The target was the DUF4430 domain-containing protein from Gracilibacillus.

Target sequence: MDWLKRLSVITVLLLGLAACGNPDTTNQSENSDSANEAVEEVTISLTITDQTTDTVIGDEEYTVEEGTDLLTVIEENYDQVEVTDDGFLTSIEGHQQDVDNNIYWLYQVNGEDGTVGMAEYEAREQDKISINLQSLE

Starting nanobody binder, numbered sequentially along the chain: DVQLVESGGGLVQPGGSLRLSCAASESGVRIFNVAWYRQGPGEQRELVAVILGENNINYADSVKGRFTISRDNAKNMVYLLMSNLRPEDTAVYYCNRPRTEPWGQGTQVTVSS

Predicted structure:
């Protein structure tokens, strides 16, 4: 089970030359550039938890193209993801924030609170990232 | 561990206004997600206002319409403007990254006639 998920993530990232949906074909091959233009990959651990119900939504390792932002990692690996125009995660897999009760999605990297939005945080090798739906009260 | 430091508390009459400030204790640390909490005499600490990132703002019902949270990215500061203050707003006010310990010293706000 887990090896299948890792294999899928690795396969996608090996084609990371198509960063941002670029077709992986012509310019790589025509200019003999493929291996030299391959983007390095990093492996991260991502744990996603709804702390209001004590539910683990995901706890996986992902291999992603170096420079991939955290929001992209979430959107590419989870089906039901809702985000505001400003890049705030509001729902993942049906677990929605509750503004009236001050319950929000927040993240930490290596035990430290994020200092930028998820769309701006670029994954680094061996990052341990936790994303939690939590009460701020 | 970088702390956020509160300032701007004081004694004010009912109906008055006061602006609290929240700054990082060290330069070079961006303030991003900030929550203001308060704890009145004999009361539990309660959330007052939150700003997540640039403009995701929410308020406790007890202060909505009277308090305004804002940020100044050039100065790396977050502010809590408190208007139409009431005696029940008397408390020690804390700013912190949401649900992060340890808490700072806080800043005392006293609303008294």
């Amino acid at each position: 089970m887990d090896w299948l998920k890792r294999l899928s993530v690795i396969t996608v990232l090996l084609l990371g030359l198509a960063a941002c949906g670029n077709p992986d074909t012509t310019n790589q091959s025509e200019n003999s550039d493929s291996a030299n233009e391959a983007v390095e990959e990093v492996t991260i651990s991502l744990t996603i938890t709804d702390q209001t119900t004590d539910t683990v939504i995901g706890d996986e390792e992902y291999t992603v193209e170096e420079g991939t932002d955290l929001l992209t990692v979430i959107e590419e690996n989870y089906d039901q993801v809702e985000v505001t125009d400003d890049g705030f995660l509001t729902s993942i897999e049906g677990h929605q924030q509750d503004v009236d009760n001050n319950i929000y999605w927040l993240y930490q990297v290596n035990g430290e609170d994020g200092t930028v939005g998820m769309a701006e945080y670029e994954a680094r090798e061996q990052d341990k990232i936790s994303i939690n739906l939590q009460s701020l009260e | 561990d970088v702390q956020l430091v509160e300032s701007g508390g004081g004694l004010v009459q009912p109906g008055g206004s006061l602006r609290l400030s929240c700054a990082a204790s060290e330069s070079g640390v961006r303030i991003f997600n900030v929550a203001w909490y308060r704890q009145g005499p004999g009361e539990q600490r309660e959330l007052v206002a939150v700003i997540l990132g640039e403009n995701n703002i929410n308020y406790a019902d007890s202060v909505k319409g009277r308090f305004t949270i804002s940020r100044d990215n050039a100065k790396n500061m977050v502010y809590l403007l408190m208007s139409n203050l009431r005696p029940e707003d008397t408390a020690v006010y804390y700013c912190n990254r949401p649900r992060t310990e340890p808490w700072g010293q806080g800043t005392q706000v006293t609303v008294s006639s």

All structures and changes in binding reported here were computed, and none was measured.

## Trial 1

Predicted engagement of the target by the F32->L/R97->Y variant waned relative to the starting design. In the binder's CDR1, F32 had lain across the target's T115, V116 and G117, whereas the smaller leucine reached only V116. In CDR3, Y97 rested on target T115, where arginine had only grazed D113. Lost aromatic coverage of this loop may have outweighed a new salt bridge from binder R30 to target E120.

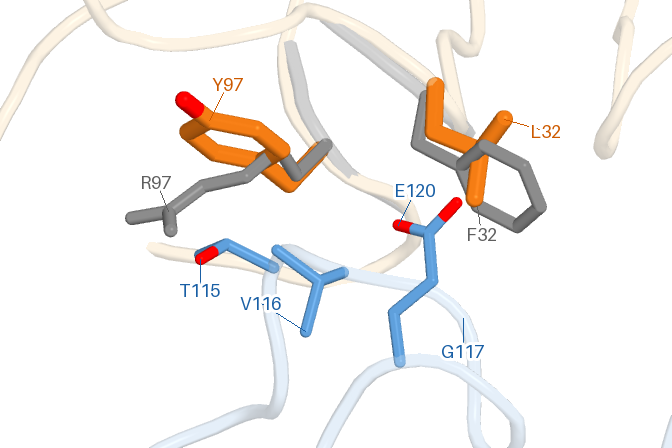
F32->L/R97->Y near target T115, V116, G117 and E120, with old side chains gray, new ones orange and target residues blue. Dashes in these pictures mark polar contacts in a single prediction; only those that persist from model to model count as bonds in the text.

## Trial 2

G53->Y/N58->L in CDR2, compared with the baseline, produced much looser predicted binding, and the complex could not be modelled with confidence. Binder G53 had made no stable contact, but N58 had hydrogen-bonded to the target's N102 and V99 backbone. A leucine side chain cannot make such bonds, though the bulky tyrosine may also have interfered.

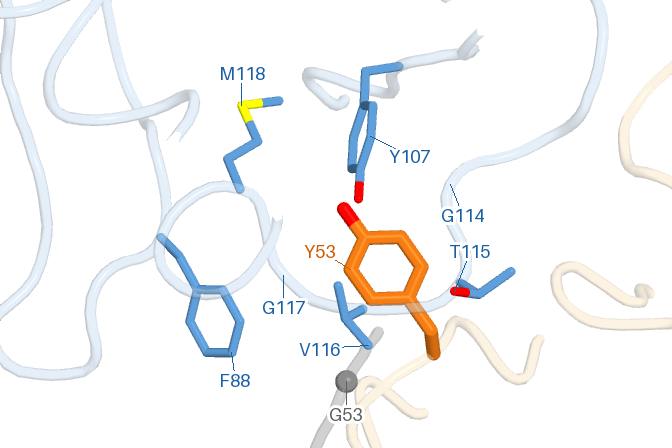
G53->Y, with target F88, Y107 and G114 through M118.

## Trial 3

N55->H/N56->I raised predicted affinity for the target, and this variant became the baseline. In CDR2, binder N55 had only brushed target D86 and F88, while histidine settled against F88. Isoleucine kept position 56 on F88 and extended its reach to target Y104. A ring and a branched hydrocarbon probably suited this aromatic patch better than small amides did.

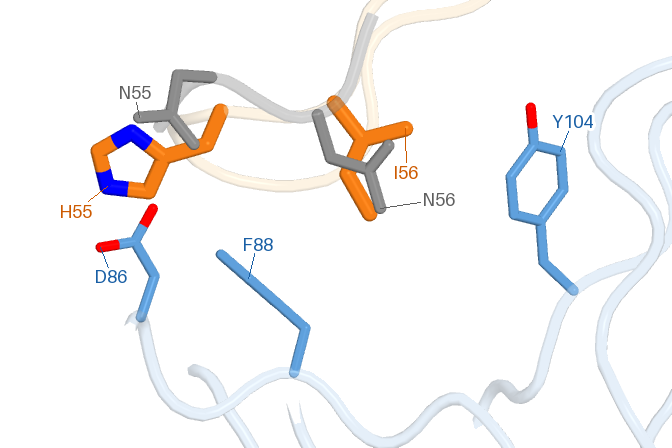
N55->H/N56->I beside target D86, F88 and Y104.

## Trial 4

In the N58->L/R97->K variant, the binder's predicted hold on the target was much weaker, with no reliable placement. In the baseline, binder N58 hydrogen-bonded to target V99, N102 and Y104, and R97 formed a salt bridge with target D113. Lysine kept the positive charge, which made the repeated loss of the asparagine the likelier cause.

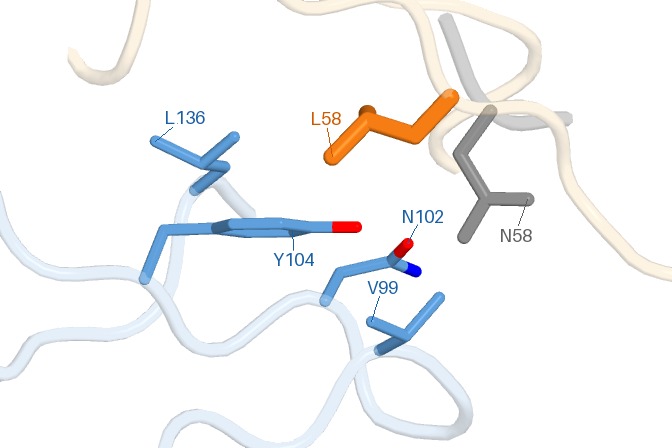
N58->L among target V99, N102, Y104 and L136.

## Trial 5

L52->I/N58->Q rendered the binder far less sticky toward the target in the prediction, which gave no trustworthy complex. Binder L52 had nestled against target Y104, L106 and L136. Both CDR2 substitutions were conservative, but isoleucine branches closer to the backbone and glutamine carries its amide one carbon farther out. Exact shape may therefore have mattered at one or both sites.

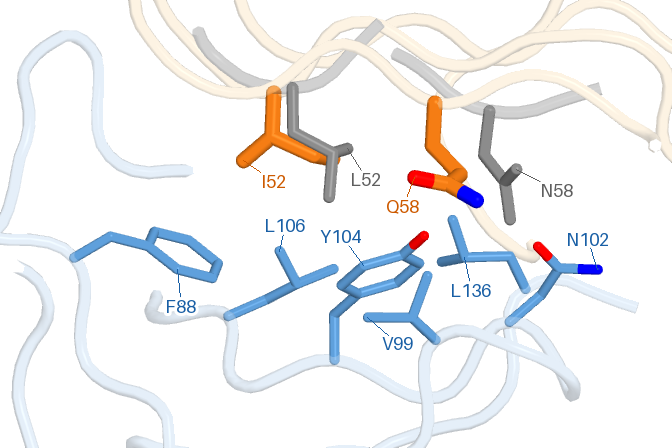
L52->I/N58->Q, with target V99, N102, Y104, L106 and L136.

## Trial 6

Modelled engagement of the target by the H55->F/R99->K variant waned. Binder F55 lay against target D86 instead of F88, putting a nonpolar ring beside an acid, probably a poor match. In CDR3, lysine preserved arginine's contacts with target L136 and E137, including the hydrogen bond to the E137 backbone. Binder V50, however, lost its packing on L136.

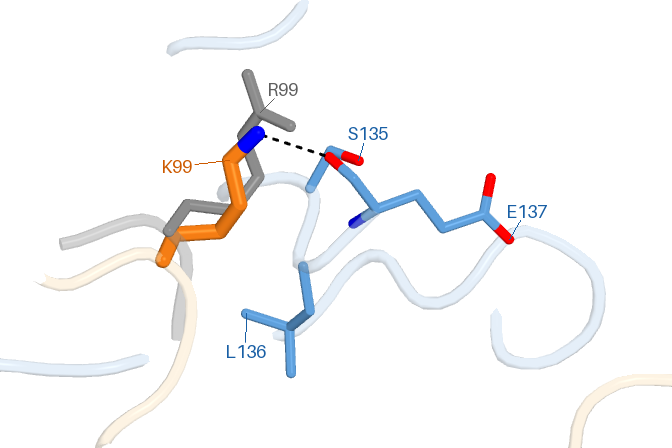
R99->K beside target S135, L136 and E137.

## Trial 7

L52->G/R97->N produced much looser predicted binding than the baseline, and no dependable binding arrangement emerged. Glycine removed the binder side chain that had covered target Y104, L106 and L136, while asparagine removed the charge that had paired with target D113. Either loss could have contributed.

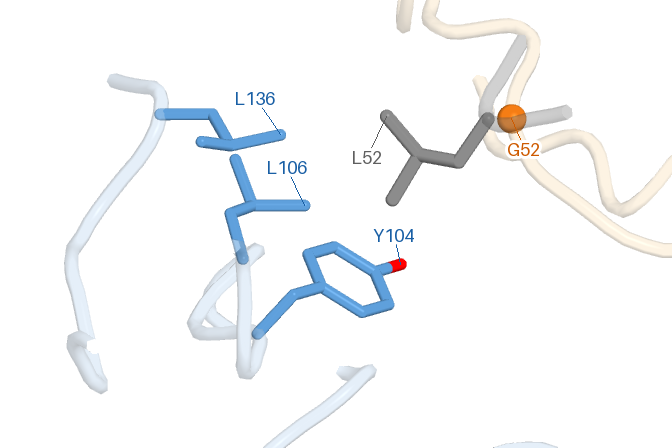
L52->G laid onto the baseline pose, with target Y104, L106 and L136.

## Trial 8

H55->G/R99->L kept predicted affinity about level, and the baseline was retained. Binder G55 barely reached target F88, and I56 also lost its packing there. Binder L99 left target L136 and E137 to lie against Q108 and Q134. This new packing may have offset the losses, or the original side chains may have contributed little.

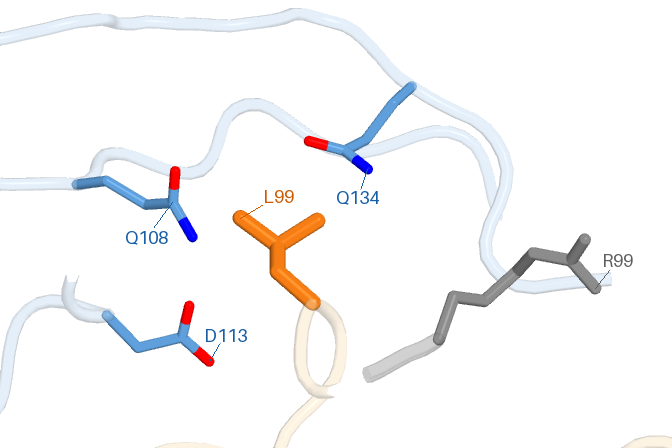
R99->L near target Q108, D113 and Q134, with the old binder laid onto the new pose.

## Trial 9

In the F32->I/H55->N variant, the binder's computed hold on the target was much weaker. Binder I32 touched only target T115, where phenylalanine had also covered V116, and N55 lost the histidine's contact with target F88. Since glycine at 55 had been tolerated in another pairing, suspicion fell more on losing F32, although neither substitution was tested alone.

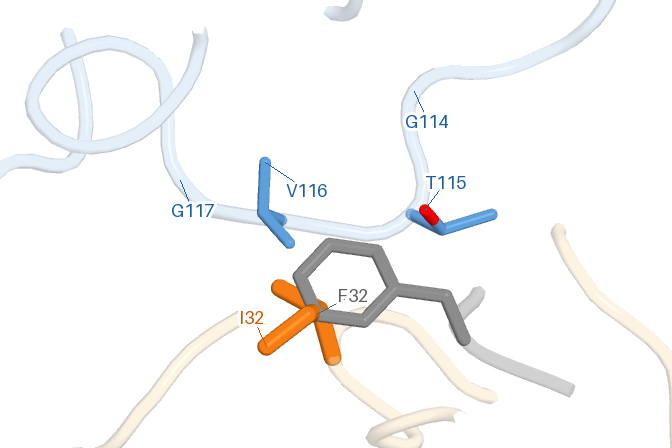
F32->I beside target G114, T115, V116 and G117.

## Trial 10

I31->L/V34->A made the binder stickier toward the target in the model, and both substitutions were carried into a new baseline. Neither CDR1 position touched the target consistently before or after, and binder R97 lost its packing on target D113. The contacts did not explain the gain, which might have come from how the loop was supported.

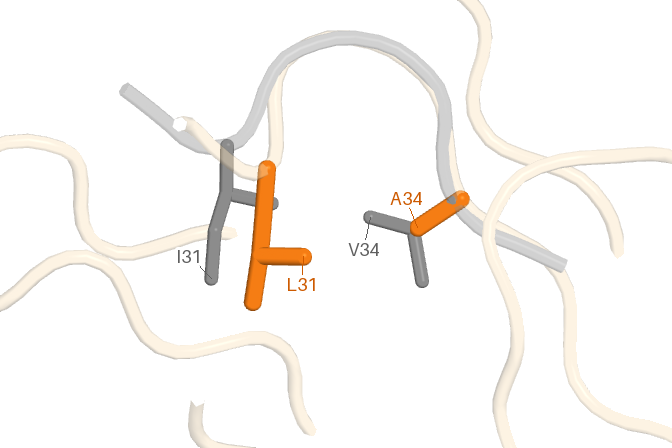
I31->L/V34->A, with no target residue close enough to be drawn.

## Trial 11

Predicted engagement of the target by the R99->M/T100->L variant intensified, making it the next baseline. By this stage, binder R99 only grazed target Q134, and T100 only grazed D113. M99 lay against D113 and hydrogen-bonded to it through the backbone, while L100 made no lasting contact. Binder P98 gained a backbone hydrogen bond to target Q134, and framework Y37 gained packing on target L136. The pair apparently seated CDR3 better.

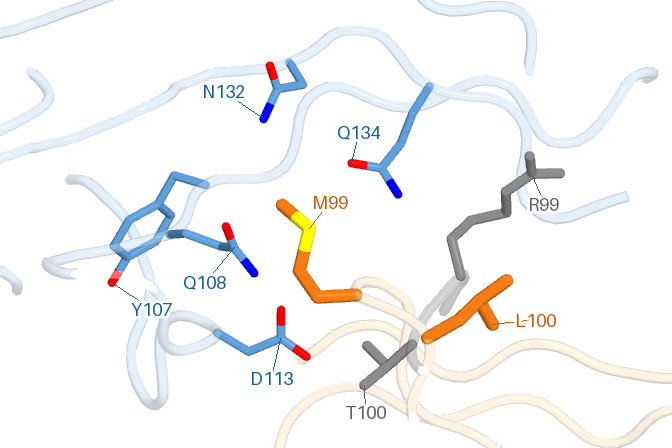
R99->M/T100->L near target Q108, D113 and Q134, with the old binder laid onto the new pose.

## Trial 12

L52->Y/R97->N produced much looser predicted binding, without a credible model of the complex. Binder R97 now only skimmed target E112 and D113, so it had little direct contact to lose. Tyrosine may have been too large for the space L52 filled against target Y104, L106 and L136, though an indirect effect of R97->N remained possible.

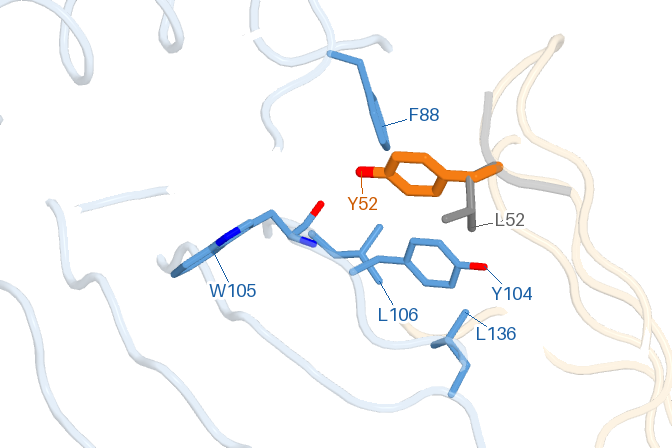
L52->Y laid onto the baseline pose, with target F88, Y104, L106 and L136.

## Trial 13

N58->R/P98->R sharply lowered predicted affinity and left the binder's position uncertain. Binder P98 had rested on target L106 and L136, a nonpolar surface ill suited to a charge. Arginine at 58 was probably too long to reproduce the asparagine's hydrogen bonds to target V99, N102 and Y104.

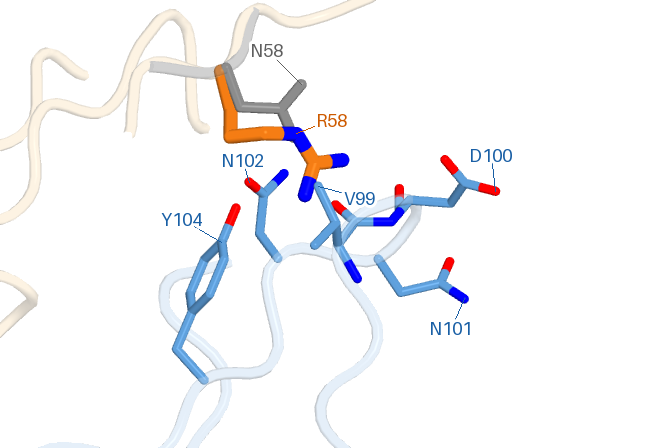
N58->R laid onto the baseline pose, with target V99 through N102 and Y104.

## Trial 14

In the R30->H/N33->Y variant, the binder's predicted hold was much weaker. In CDR1, H30 only brushed the target's T115, on which arginine had rested. Y33 packed against target L106, which asparagine had scarcely reached, but the binder shifted. Its F32 lost packing on T115, Y37 lost packing on target L136, and H55 lost a hydrogen bond to target D86. The added bulk may have pushed it out of place.

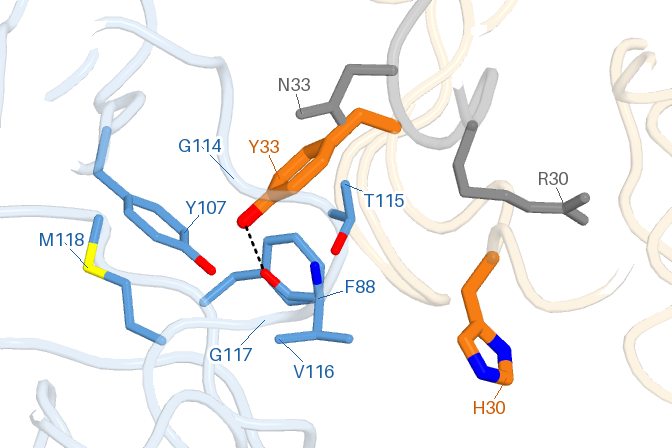
R30->H/N33->Y, with target F88, Y107 and G114 through M118.

## Trial 15

I56->T/M99->P left the binder far less sticky toward the target in the calculation. The smaller, more polar T56 kept target Y104 but lost F88, as did the neighboring binder H55. P99 moved from target D113 to Q108, and the backbone hydrogen bonds of binder positions 98 and 99 disappeared. Proline lacks an amide hydrogen and restricts the backbone, which could explain the CDR3 losses.

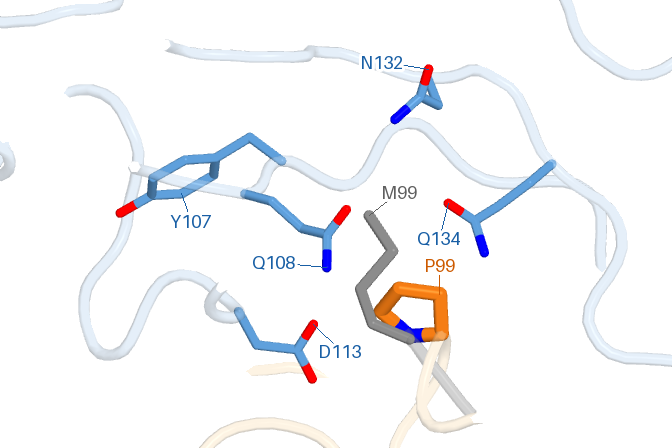
M99->P near target Y107, Q108, D113 and Q134.

## Trial 16

Predicted engagement of the target by the R30->P/N58->G variant waned greatly. Binder P30 lost contact with target T115, and G58 merely grazed V99, N102 and Y104, where asparagine had made hydrogen bonds. The binder shifted, pulling its H55 off target D86 and F88. A new backbone hydrogen bond from binder Y59 to target N102 apparently could not compensate.

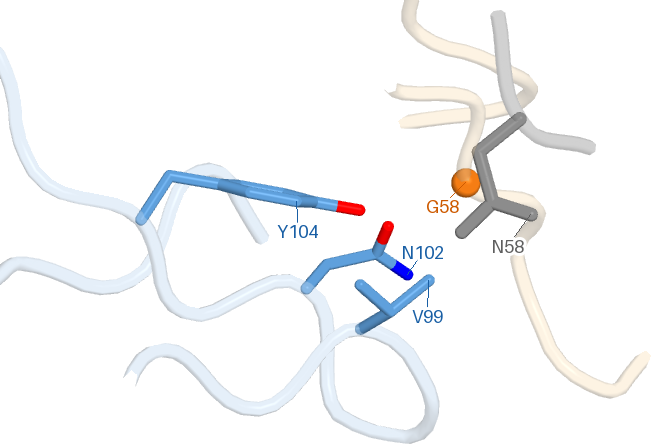
N58->G beside target V99, N102 and Y104.

## What the predictions favored

The best design came from trial 11 and carried I31->L/V34->A/N55->H/N56->I/R99->M/T100->L. Its interface was modelled with confidence, and it was predicted to bind far better than the starting design.

Final sequence: DVQLVESGGGLVQPGGSLRLSCAASESGVRLFNAAWYRQGPGEQRELVAVILGEHIINYADSVKGRFTISRDNAKNMVYLLMSNLRPEDTAVYYCNRPMLEPWGQGTQVTVSS

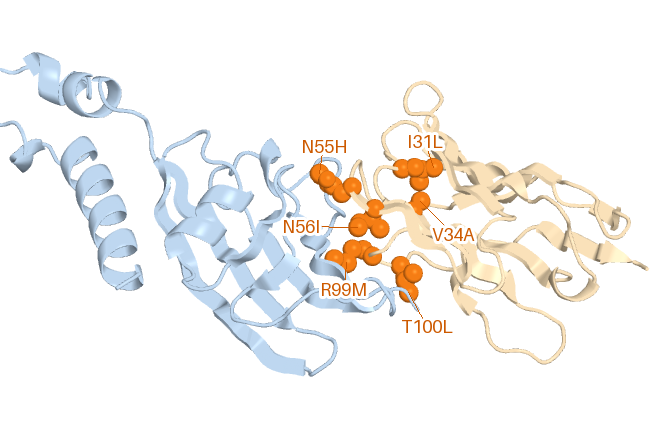
The final complex, with the target pale blue, the binder pale orange and side chains that differ from the start as orange spheres.

The predictions favored nonpolar cover for target Y104, L106 and L136, supplied by binder L47, V50, L52 and P98, with Y37 hydrogen-bonding to the L136 backbone. They also favored the aromatic binder F32 over target T115 through G117, with R30 alongside, and the compact amide of N58 bonding to target V99, N102 and Y104. Binder I56 suited target F88 and Y104, while H55, apparently less essential, combined packing on F88 with a hydrogen bond to D86. In CDR3, the preferred arrangement had a flexible, uncharged M99 and backbone hydrogen bonds to target D113 and Q134.

Substitutions were always paired, so individual effects remained inferences. On that evidence, the changes to avoid were replacing binder N58, altering the size or branching of L52, and swapping F32 for an aliphatic residue. Variants that replaced R30 or R97, or introduced Y33, Y53, T56, R98 or P99, were also predicted to bind less well.